The target is a bacterial CENP-V/GFA domain-containing protein.

Target sequence: MEKTAKCCCGSCIVKVKTDPVIHGVCHCNNCKKRTGSAFGISAYFKASEVELLSGHYHQYLLENEQGKQQRYFCSSCGTTLYWKAEIFNDLIGIAGGCFVDNPLPAPAFSSMNDNQCHWLSLADNIKLSFSQKDILN

Starting minibinder sequence: GKRKRLEKILEKAEKKRKSLSSGSPARRLLERVITFLEKALKNNGKPKDKNIAKEIFEVADALDGLDGEEARQARDLLLDVLMSMMASFQ

Folding the sequences together gives this model.
Amino acid sequence: MEKTAKCCCGSCIVKVKTDPVIHGVCHCNNCKKRTGSAFGISAYFKASEVELLSGHYHQYLLENEQGKQQRYFCSSCGTTLYWKAEIFNDLIGIAGGCFVDNPLPAPAFSSMNDNQCHWLSLADNIKLSFSQKDILN
Amino acid sequence: GKRKRLEKILEKAEKKRKSLSSGSPARRLLERVITFLEKALKNNGKPKDKNIAKEIFEVADALDGLDGEEARQARDLLLDVLMSMMASFQ
Repeated sequence: MEKTAKCCCGSCIVKVKTDPVIHGVCHCNNCKKRTGSAFGISAYFKASEVELLSGHYHQYLLENEQGKQQRYFCSSCGTTLYWKAEIFNDLIGIAGGCFVDNPLPAPAFSSMNDNQCHWLSLADNIKLSFSQKDILN
Repeated sequence: GKRKRLEKILEKAEKKRKSLSSGSPARRLLERVITFLEKALKNNGKPKDKNIAKEIFEVADALDGLDGEEARQARDLLLDVLMSMMASFQ
């Protein structure tokens, strides 16, 4: 089903034609800093299923020894709406919280859980992975 | 670093493989990723993360074509691995 993600001011709009192929909660520090929140919601789509409908973006390049990620944020309101990673150029990541009008299905899993704020609890149907707590599973 | 992250990914993949039915298509597909990761660790960080991610996604896509809970669990593991690799850039 087609859905749109929008920035805070509404000028940047991205349309997706399918459900995300990778959809998770991420507790890494960069996701917290990107959102100013306790976690990020990363929804990855095949690039062929993503259409930029409107708006103007500024770009920010994250670069390290593993490669590059280009982060796109609204030039008017600053919302980081989508990003592209060199290690997986067939996918586009979209901020899952920006699908306000027609929300995505729930994320399937939670990642980087050793970094999860201790006061935060997620629903039981979101599988915890990549933490010491997941060793028993 | 990169070696330690790959070792943790390999550890999780091996644990999931052991939980799958012997001889199942899902187990054989997951073993393909395990073999690829073992080779990457032997070759001093080659292949590059881009090639590792591509291999993992191809196996996850093949698992999506199978029915059953075991195939779904293996696929979910591999998609979570991909997300954790992308998180290293954020």

All structures and binding effects here were computed rather than measured, and may be mistaken.

## Candidate 1: F57I

Phe57, in the binder's third helix, only grazed the target's Val21 and Lys46. Introducing F57I left predicted affinity about the same, so the starting design remained the incumbent. Ile57 settled against target Leu91, suggesting that another sizeable hydrophobic residue could serve here.

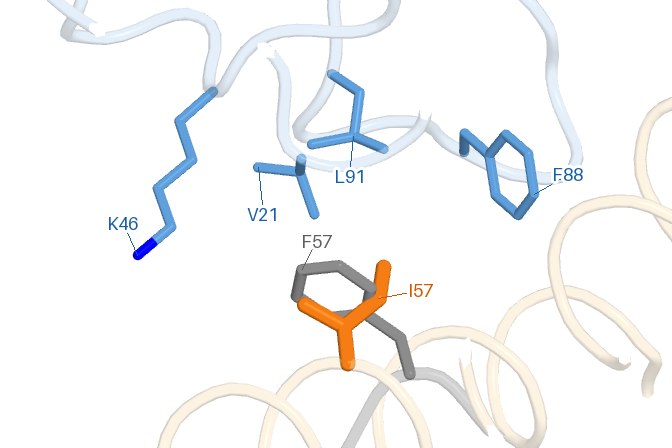
F57I near target Val21, Lys46, Phe88 and Leu91, with the old side chain gray, the new one orange and target residues blue. Only one of the repeated predictions is pictured each time, with dashes for its possible hydrogen bonds; the text goes by what most predictions agree on, which may be fewer bonds.

## Candidate 2: R75F and F89H

Binder Arg75, in the fourth helix, brushed target Val21, while Phe89, in the C-terminal tail, lay along the target from Asn64 to Gln69. The binder bearing R75F and F89H fell far below the incumbent in predicted binding. No reliable pose emerged, and this pair alone could not show which substitution was responsible.

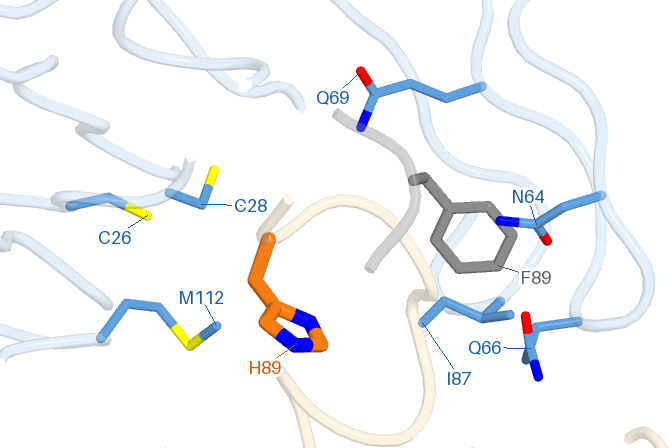
F89H, laid onto the earlier design's pose, near target Asn64, Gln66 and Gln69.

## Candidate 3: F57L and S88A

Binder Phe57 sat lightly against target Val21 and Lys46, and Ser88, in the tail, made a backbone hydrogen bond to target Asn64. With F57L and S88A, the modelled complex seemed just as tightly bound, and the incumbent stayed. Leu57 skimmed target Leu91, while Ala88 touched Gln66 and kept the bond to Asn64, which needed no serine hydroxyl.

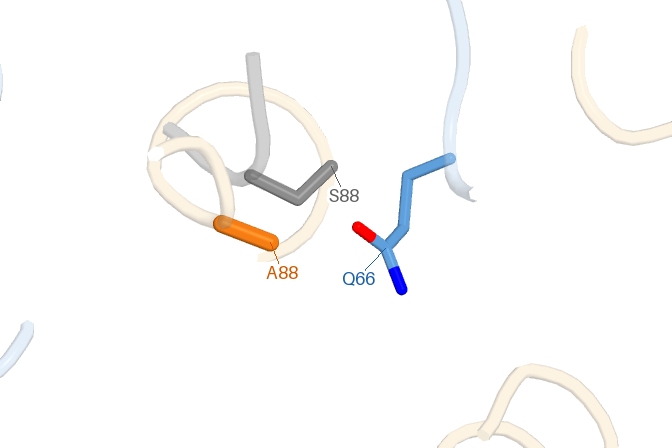
S88A beside target Gln66.

## Candidate 4: D61E

Asp61, in the binder's third helix, had no consistent contact with the target. Predicted binding went up with D61E, and this candidate became the incumbent. Glu61 just reached target Lys46, and binder Met83 gained packing against target Tyr44. The extra methylene probably brought the negative charge nearer the lysine.

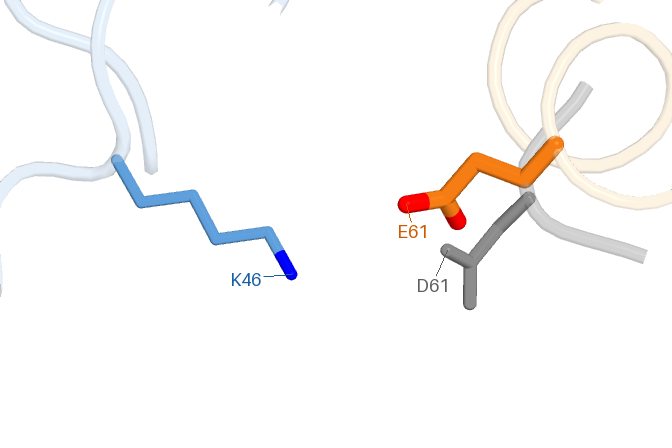
D61E beside target Lys46.

## Candidate 5: F57V

In the new incumbent, binder Phe57 rested on target Val21 and Ile22. F57V probably made a much worse binder and was dropped. Val57 held no lasting contact, and binder Met83 lost target Tyr44. Valine was perhaps too short to reach the hydrophobic surface that isoleucine and leucine had touched.

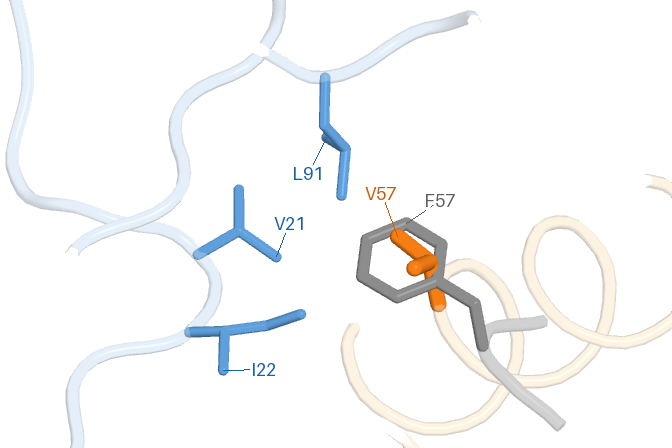
F57V near target Val21, Ile22 and Leu91.

## Candidate 6: F57A

The same binder ring, lying over target Val21 and Ile22, was next cut back to a methyl group. Introducing F57A sharply lowered predicted affinity, and the incumbent stood. There was no trustworthy pose to inspect, but the result agreed with valine in suggesting that this position needed bulk.

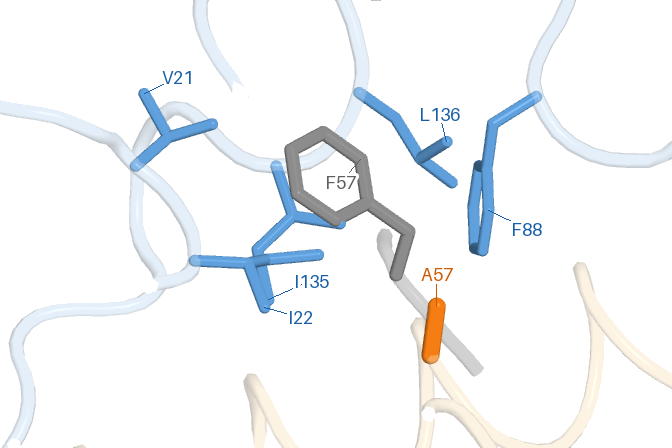
F57A with target Val21, Ile22 and Phe88.

## Candidate 7: R75F

Binder Arg75 had no stable target contact in the incumbent. The binder bearing R75F alone was predicted to underperform badly and was set aside. Phe75 found no partner either. Elsewhere some contacts formed, but binder Asp80, Met83 and Met86 lost target Ser111, Tyr44 and Ala85, respectively. The local contacts did not explain this, though R75F might have been enough to account for candidate 2.

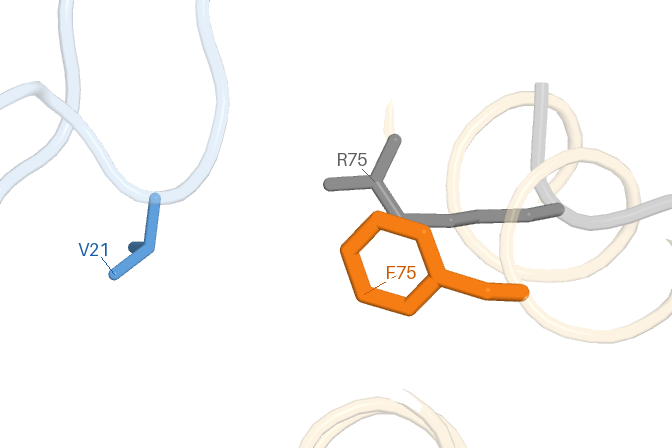
R75F near target Val21.

## Candidate 8: Q90M

Gln90, the binder's last residue, lightly touched target Cys28, Asn29 and Asn30. With Q90M, the modelled complex seemed far more loosely bound, so glutamine was kept. The pose shifted, and Met90 lay against target Cys26, Ser42 and Tyr44, while binder Met83 lost Tyr44. A hydrophobic terminus may have competed for the surface used by the fourth helix.

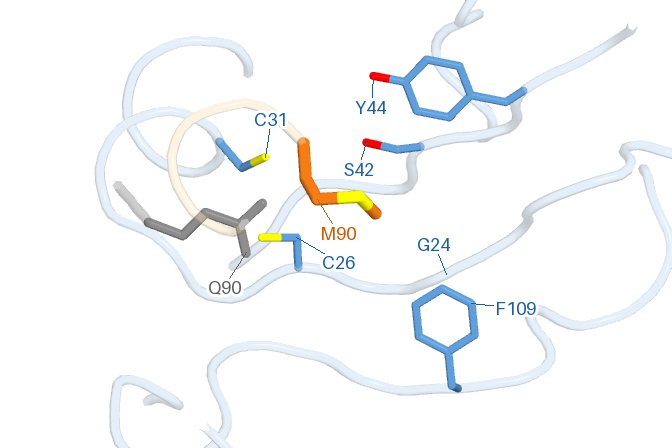
Q90M, with the old binder laid onto the new pose, near target Cys26, Ser42 and Tyr44.

## Candidate 9: K50F

Lys50, in the binder's third helix, leaned on target Ile87. Predicted binding was flat after K50F, leaving the incumbent in place. Phe50 made no persistent target contact, so the ring added nothing obvious, and the lysine's packing was apparently dispensable.

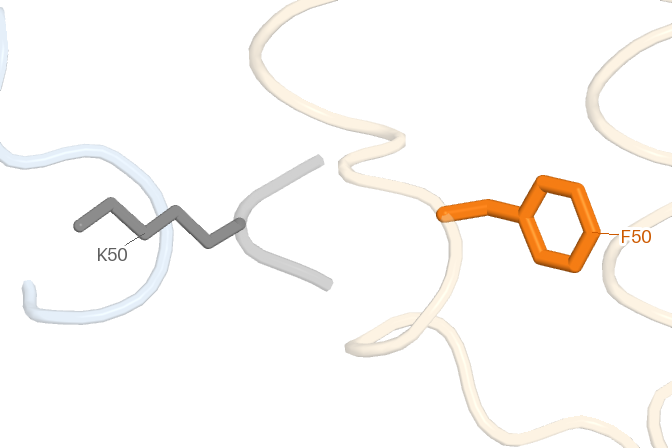
K50F, with the old binder laid onto the new pose and no target residue close enough to draw.

## Candidate 10: A87I

Ala87, at the start of the binder's tail, was in faint contact with target Cys28. A87I was probably neutral for binding and was not adopted. Ile87 packed against target Cys26 and the binder's first helix picked up target Asp134 and Ile135, but binder Phe57 lost Val21. Gains and losses may have cancelled.

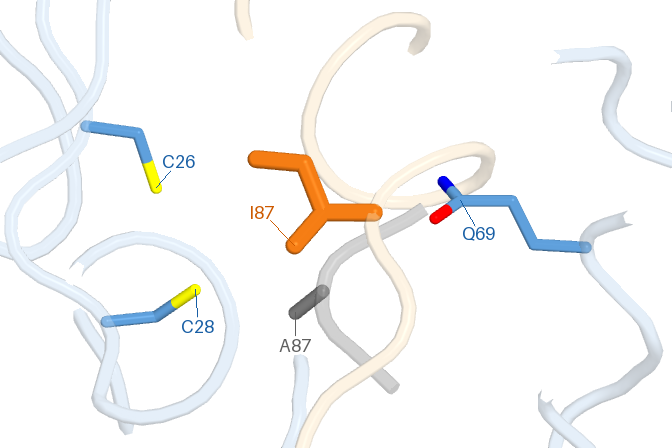
A87I, with the old binder laid onto the new pose, near target Cys26, Cys28 and Gln69.

## Candidate 11: F89Q

Binder Phe89 lay against target Leu62, Asn64, Gly67, Lys68 and Gln69, a largely polar stretch. Introducing F89Q raised predicted affinity, giving a new incumbent that also retained D61E. Gln89 sat instead against target Cys28, Met112 and Leu136, and binder Arg5 gained a hydrogen bond to target Gln66. The ring may have suited its polar surroundings poorly, and its removal perhaps let the tail rearrange.

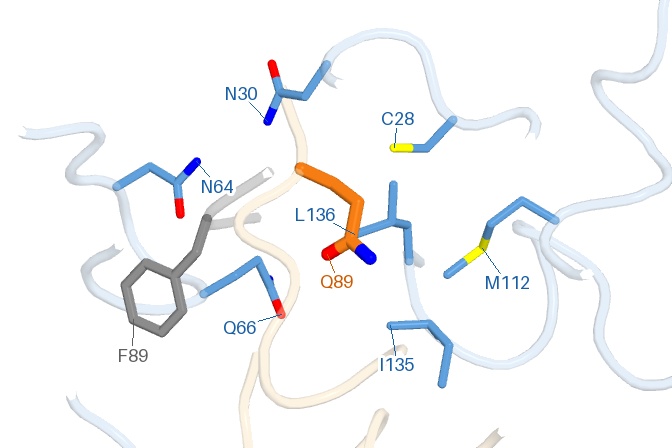
F89Q, with the old binder laid onto the new pose, near target Cys28, Asn64, Met112 and Leu136.

## Candidate 12: S88N

Binder Ser88 now hydrogen-bonded through its backbone to target Asn30, and also bonded to the backbone of Gly67. The binder bearing S88N performed like the incumbent in the predictions and did not replace it. Asn88 kept both bonds and added one to the backbone of target Leu62. An extra bond in an exposed tail may have been worth little more than the water it displaced.

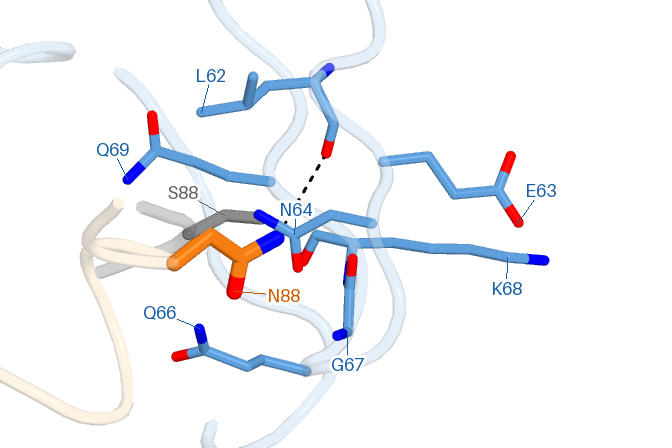
S88N beside target Leu62, Asn64 and Gly67.

## Candidate 13: E61R and L79V

Binder Glu61 formed a salt bridge with target Lys46, and Leu79, in the fourth helix, packed against target Ile22 and Phe109. With E61R and L79V, the complex was predicted to be much looser, and neither was kept. The pose moved, putting Arg61 on target Phe130 and leaving Val79 with only Phe109. Reversing the charge beside a lysine and shortening a packing residue could each have hurt, but their effects were not separated.

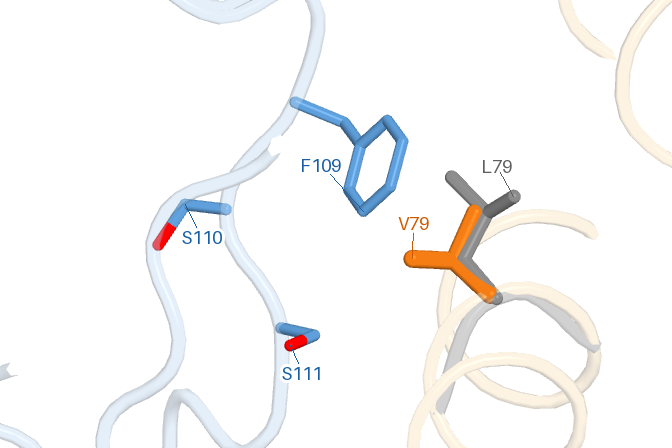
L79V, with the old binder laid onto the new pose, near target Phe109, Ser110 and Ser111.

## Candidate 14: D80E and M83F

In the binder's fourth helix, Asp80 touched target Phe109 and Phe130 and hydrogen-bonded to Ser111 and Ser129. Met83 lay on target Ile22, Gly24, Ser42, Tyr44 and Phe109. Predicted binding rose with D80E and M83F, and both joined the incumbent.

Glu80 kept the Ser129 bond, gave up Ser111 and formed a salt bridge with target Lys127. Phe83 covered the methionine's patch and extended to target Cys26 and Ser111. A longer acid and a broader ring both plausibly fitted better, though neither could be credited alone.

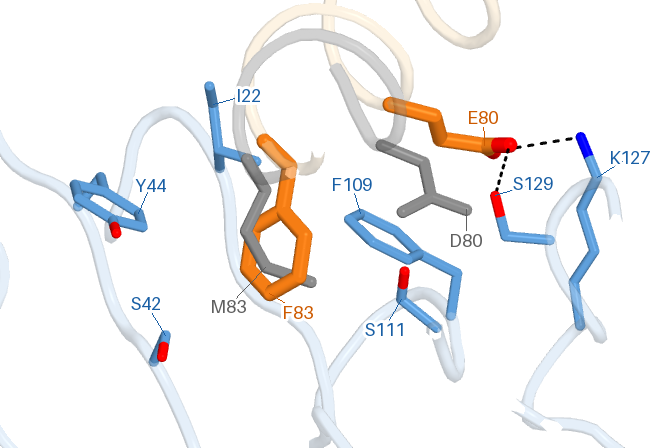
M83F and D80E among target Ile22, Tyr44, Phe109, Lys127 and Ser129.

## Candidate 15: M86A

Met86, at the end of the binder's fourth helix, nestled among target Tyr44, Ala85, Phe88 and Leu91. M86A was expected to bind far more weakly and was discarded. Ala86 reached only target Phe88, the pose shifted, and binder Asp49 and Lys50 came away from target Ile87. The long, flexible methionine had probably anchored the helix in this hydrophobic hollow.

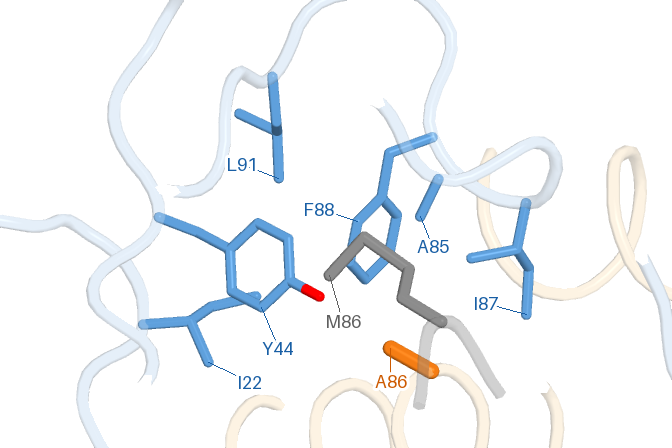
M86A among target Tyr44, Ala85, Phe88 and Leu91.

## Candidate 16: E80L and S84A

Binder Glu80 bonded to target Lys127 and Ser129 while packing on Phe109 and Phe130, and Ser84, a turn further along, grazed target Phe130. Introducing E80L and S84A lowered predicted affinity, so the incumbent held. Leu80 kept the aromatic contacts and added target Ile135, and Ala84 touched Leu136. However, the polar bonds at position 80 vanished, as did the salt bridge from binder Lys12 to target Asp134. The added packing probably failed to repay these losses, though the blame could be shared.

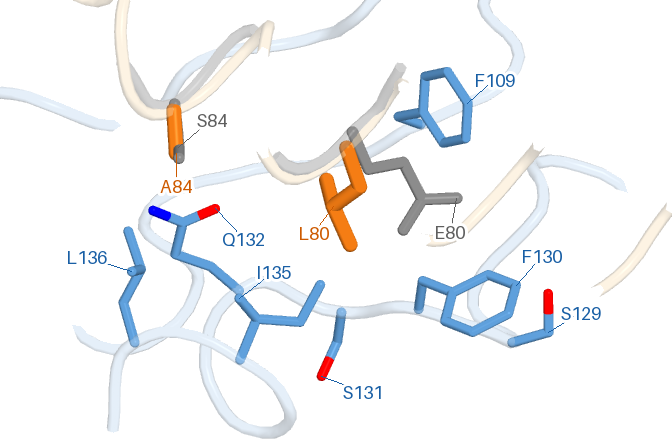
E80L and S84A near target Phe109, Ser129, Phe130, Ile135 and Leu136.

## Candidate 17: S84D

Binder Ser84 had only a glancing contact with target Phe130. The binder bearing S84D matched the incumbent in predicted binding and was not carried forward. Asp84 hydrogen-bonded to target Ser111 and touched Ile135, while binder Lys8 lost Ile135 and Phe57 lost Val21, apparently an even trade.

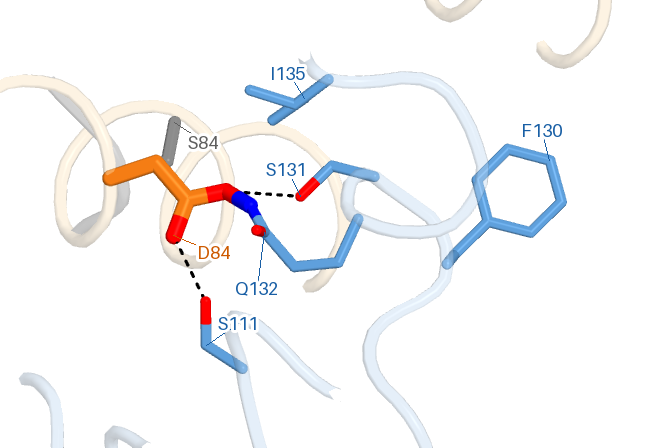
S84D near target Ser111, Phe130 and Ile135.

## Candidate 18: F57Y

Binder Phe57 now packed against target Val21, Phe88 and Leu91. With F57Y, the modelled complex seemed as tight as before, and phenylalanine stayed. Tyr57 kept target Phe88 and Leu91 but not Val21, and binder Lys54 gained Phe88. As with isoleucine and leucine, sufficient hydrophobic bulk seemed to matter more than exact shape.

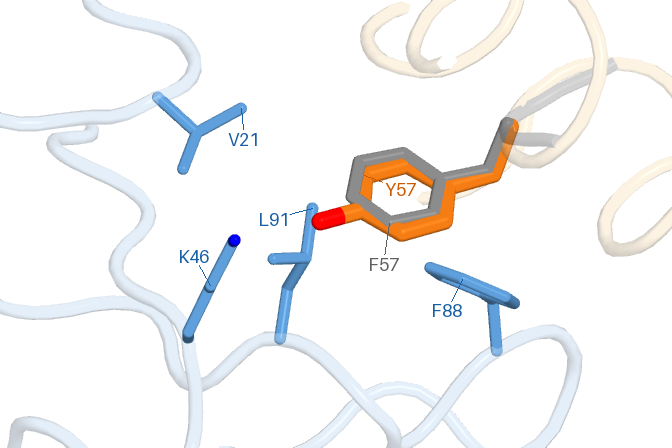
F57Y near target Val21, Lys46, Phe88 and Leu91.

## What this target wants from a binder

The best design was candidate 14, carrying D61E, D80E, M83F and F89Q. It had a confidently modelled interface and was predicted to bind far better than the start.

Final sequence: GKRKRLEKILEKAEKKRKSLSSGSPARRLLERVITFLEKALKNNGKPKDKNIAKEIFEVAEALDGLDGEEARQARDLLLEVLFSMMASQQ

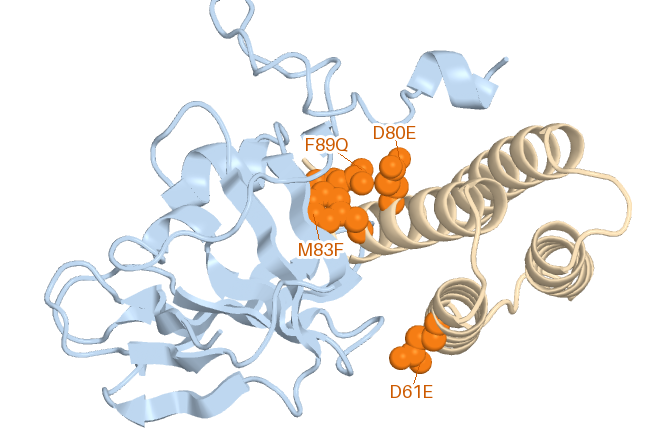
The final complex, with the target pale blue, the binder pale orange and side chains that differ from the start as orange spheres.

The predictions favored a hydrophobic core on the binder's fourth helix: Phe83 over target Ile22, Tyr44 and Phe109, Met86 against target Tyr44, Phe88 and Leu91, and Leu79 and Leu82 on target Ile22. Binder position 57 supported this core with an aromatic residue or, in the starting design, isoleucine or leucine.

Around the core, they favored long acidic side chains, with binder Glu61 reaching target Lys46 and Glu80 reaching Lys127, although Glu80 arrived only together with Phe83. In the tail, they preferred glutamine to phenylalanine at 89 and to methionine at 90. Binder positions 50, 84, 87 and 88 tolerated the changes tried, but new contacts there brought no predicted gain.

The predictions argued against small residues at binder positions 57 and 86, and against phenylalanine in place of Arg75, even though that arginine made no steady target contact. Replacing either glutamate also looked unfavorable, with the caution that each was changed only alongside another substitution.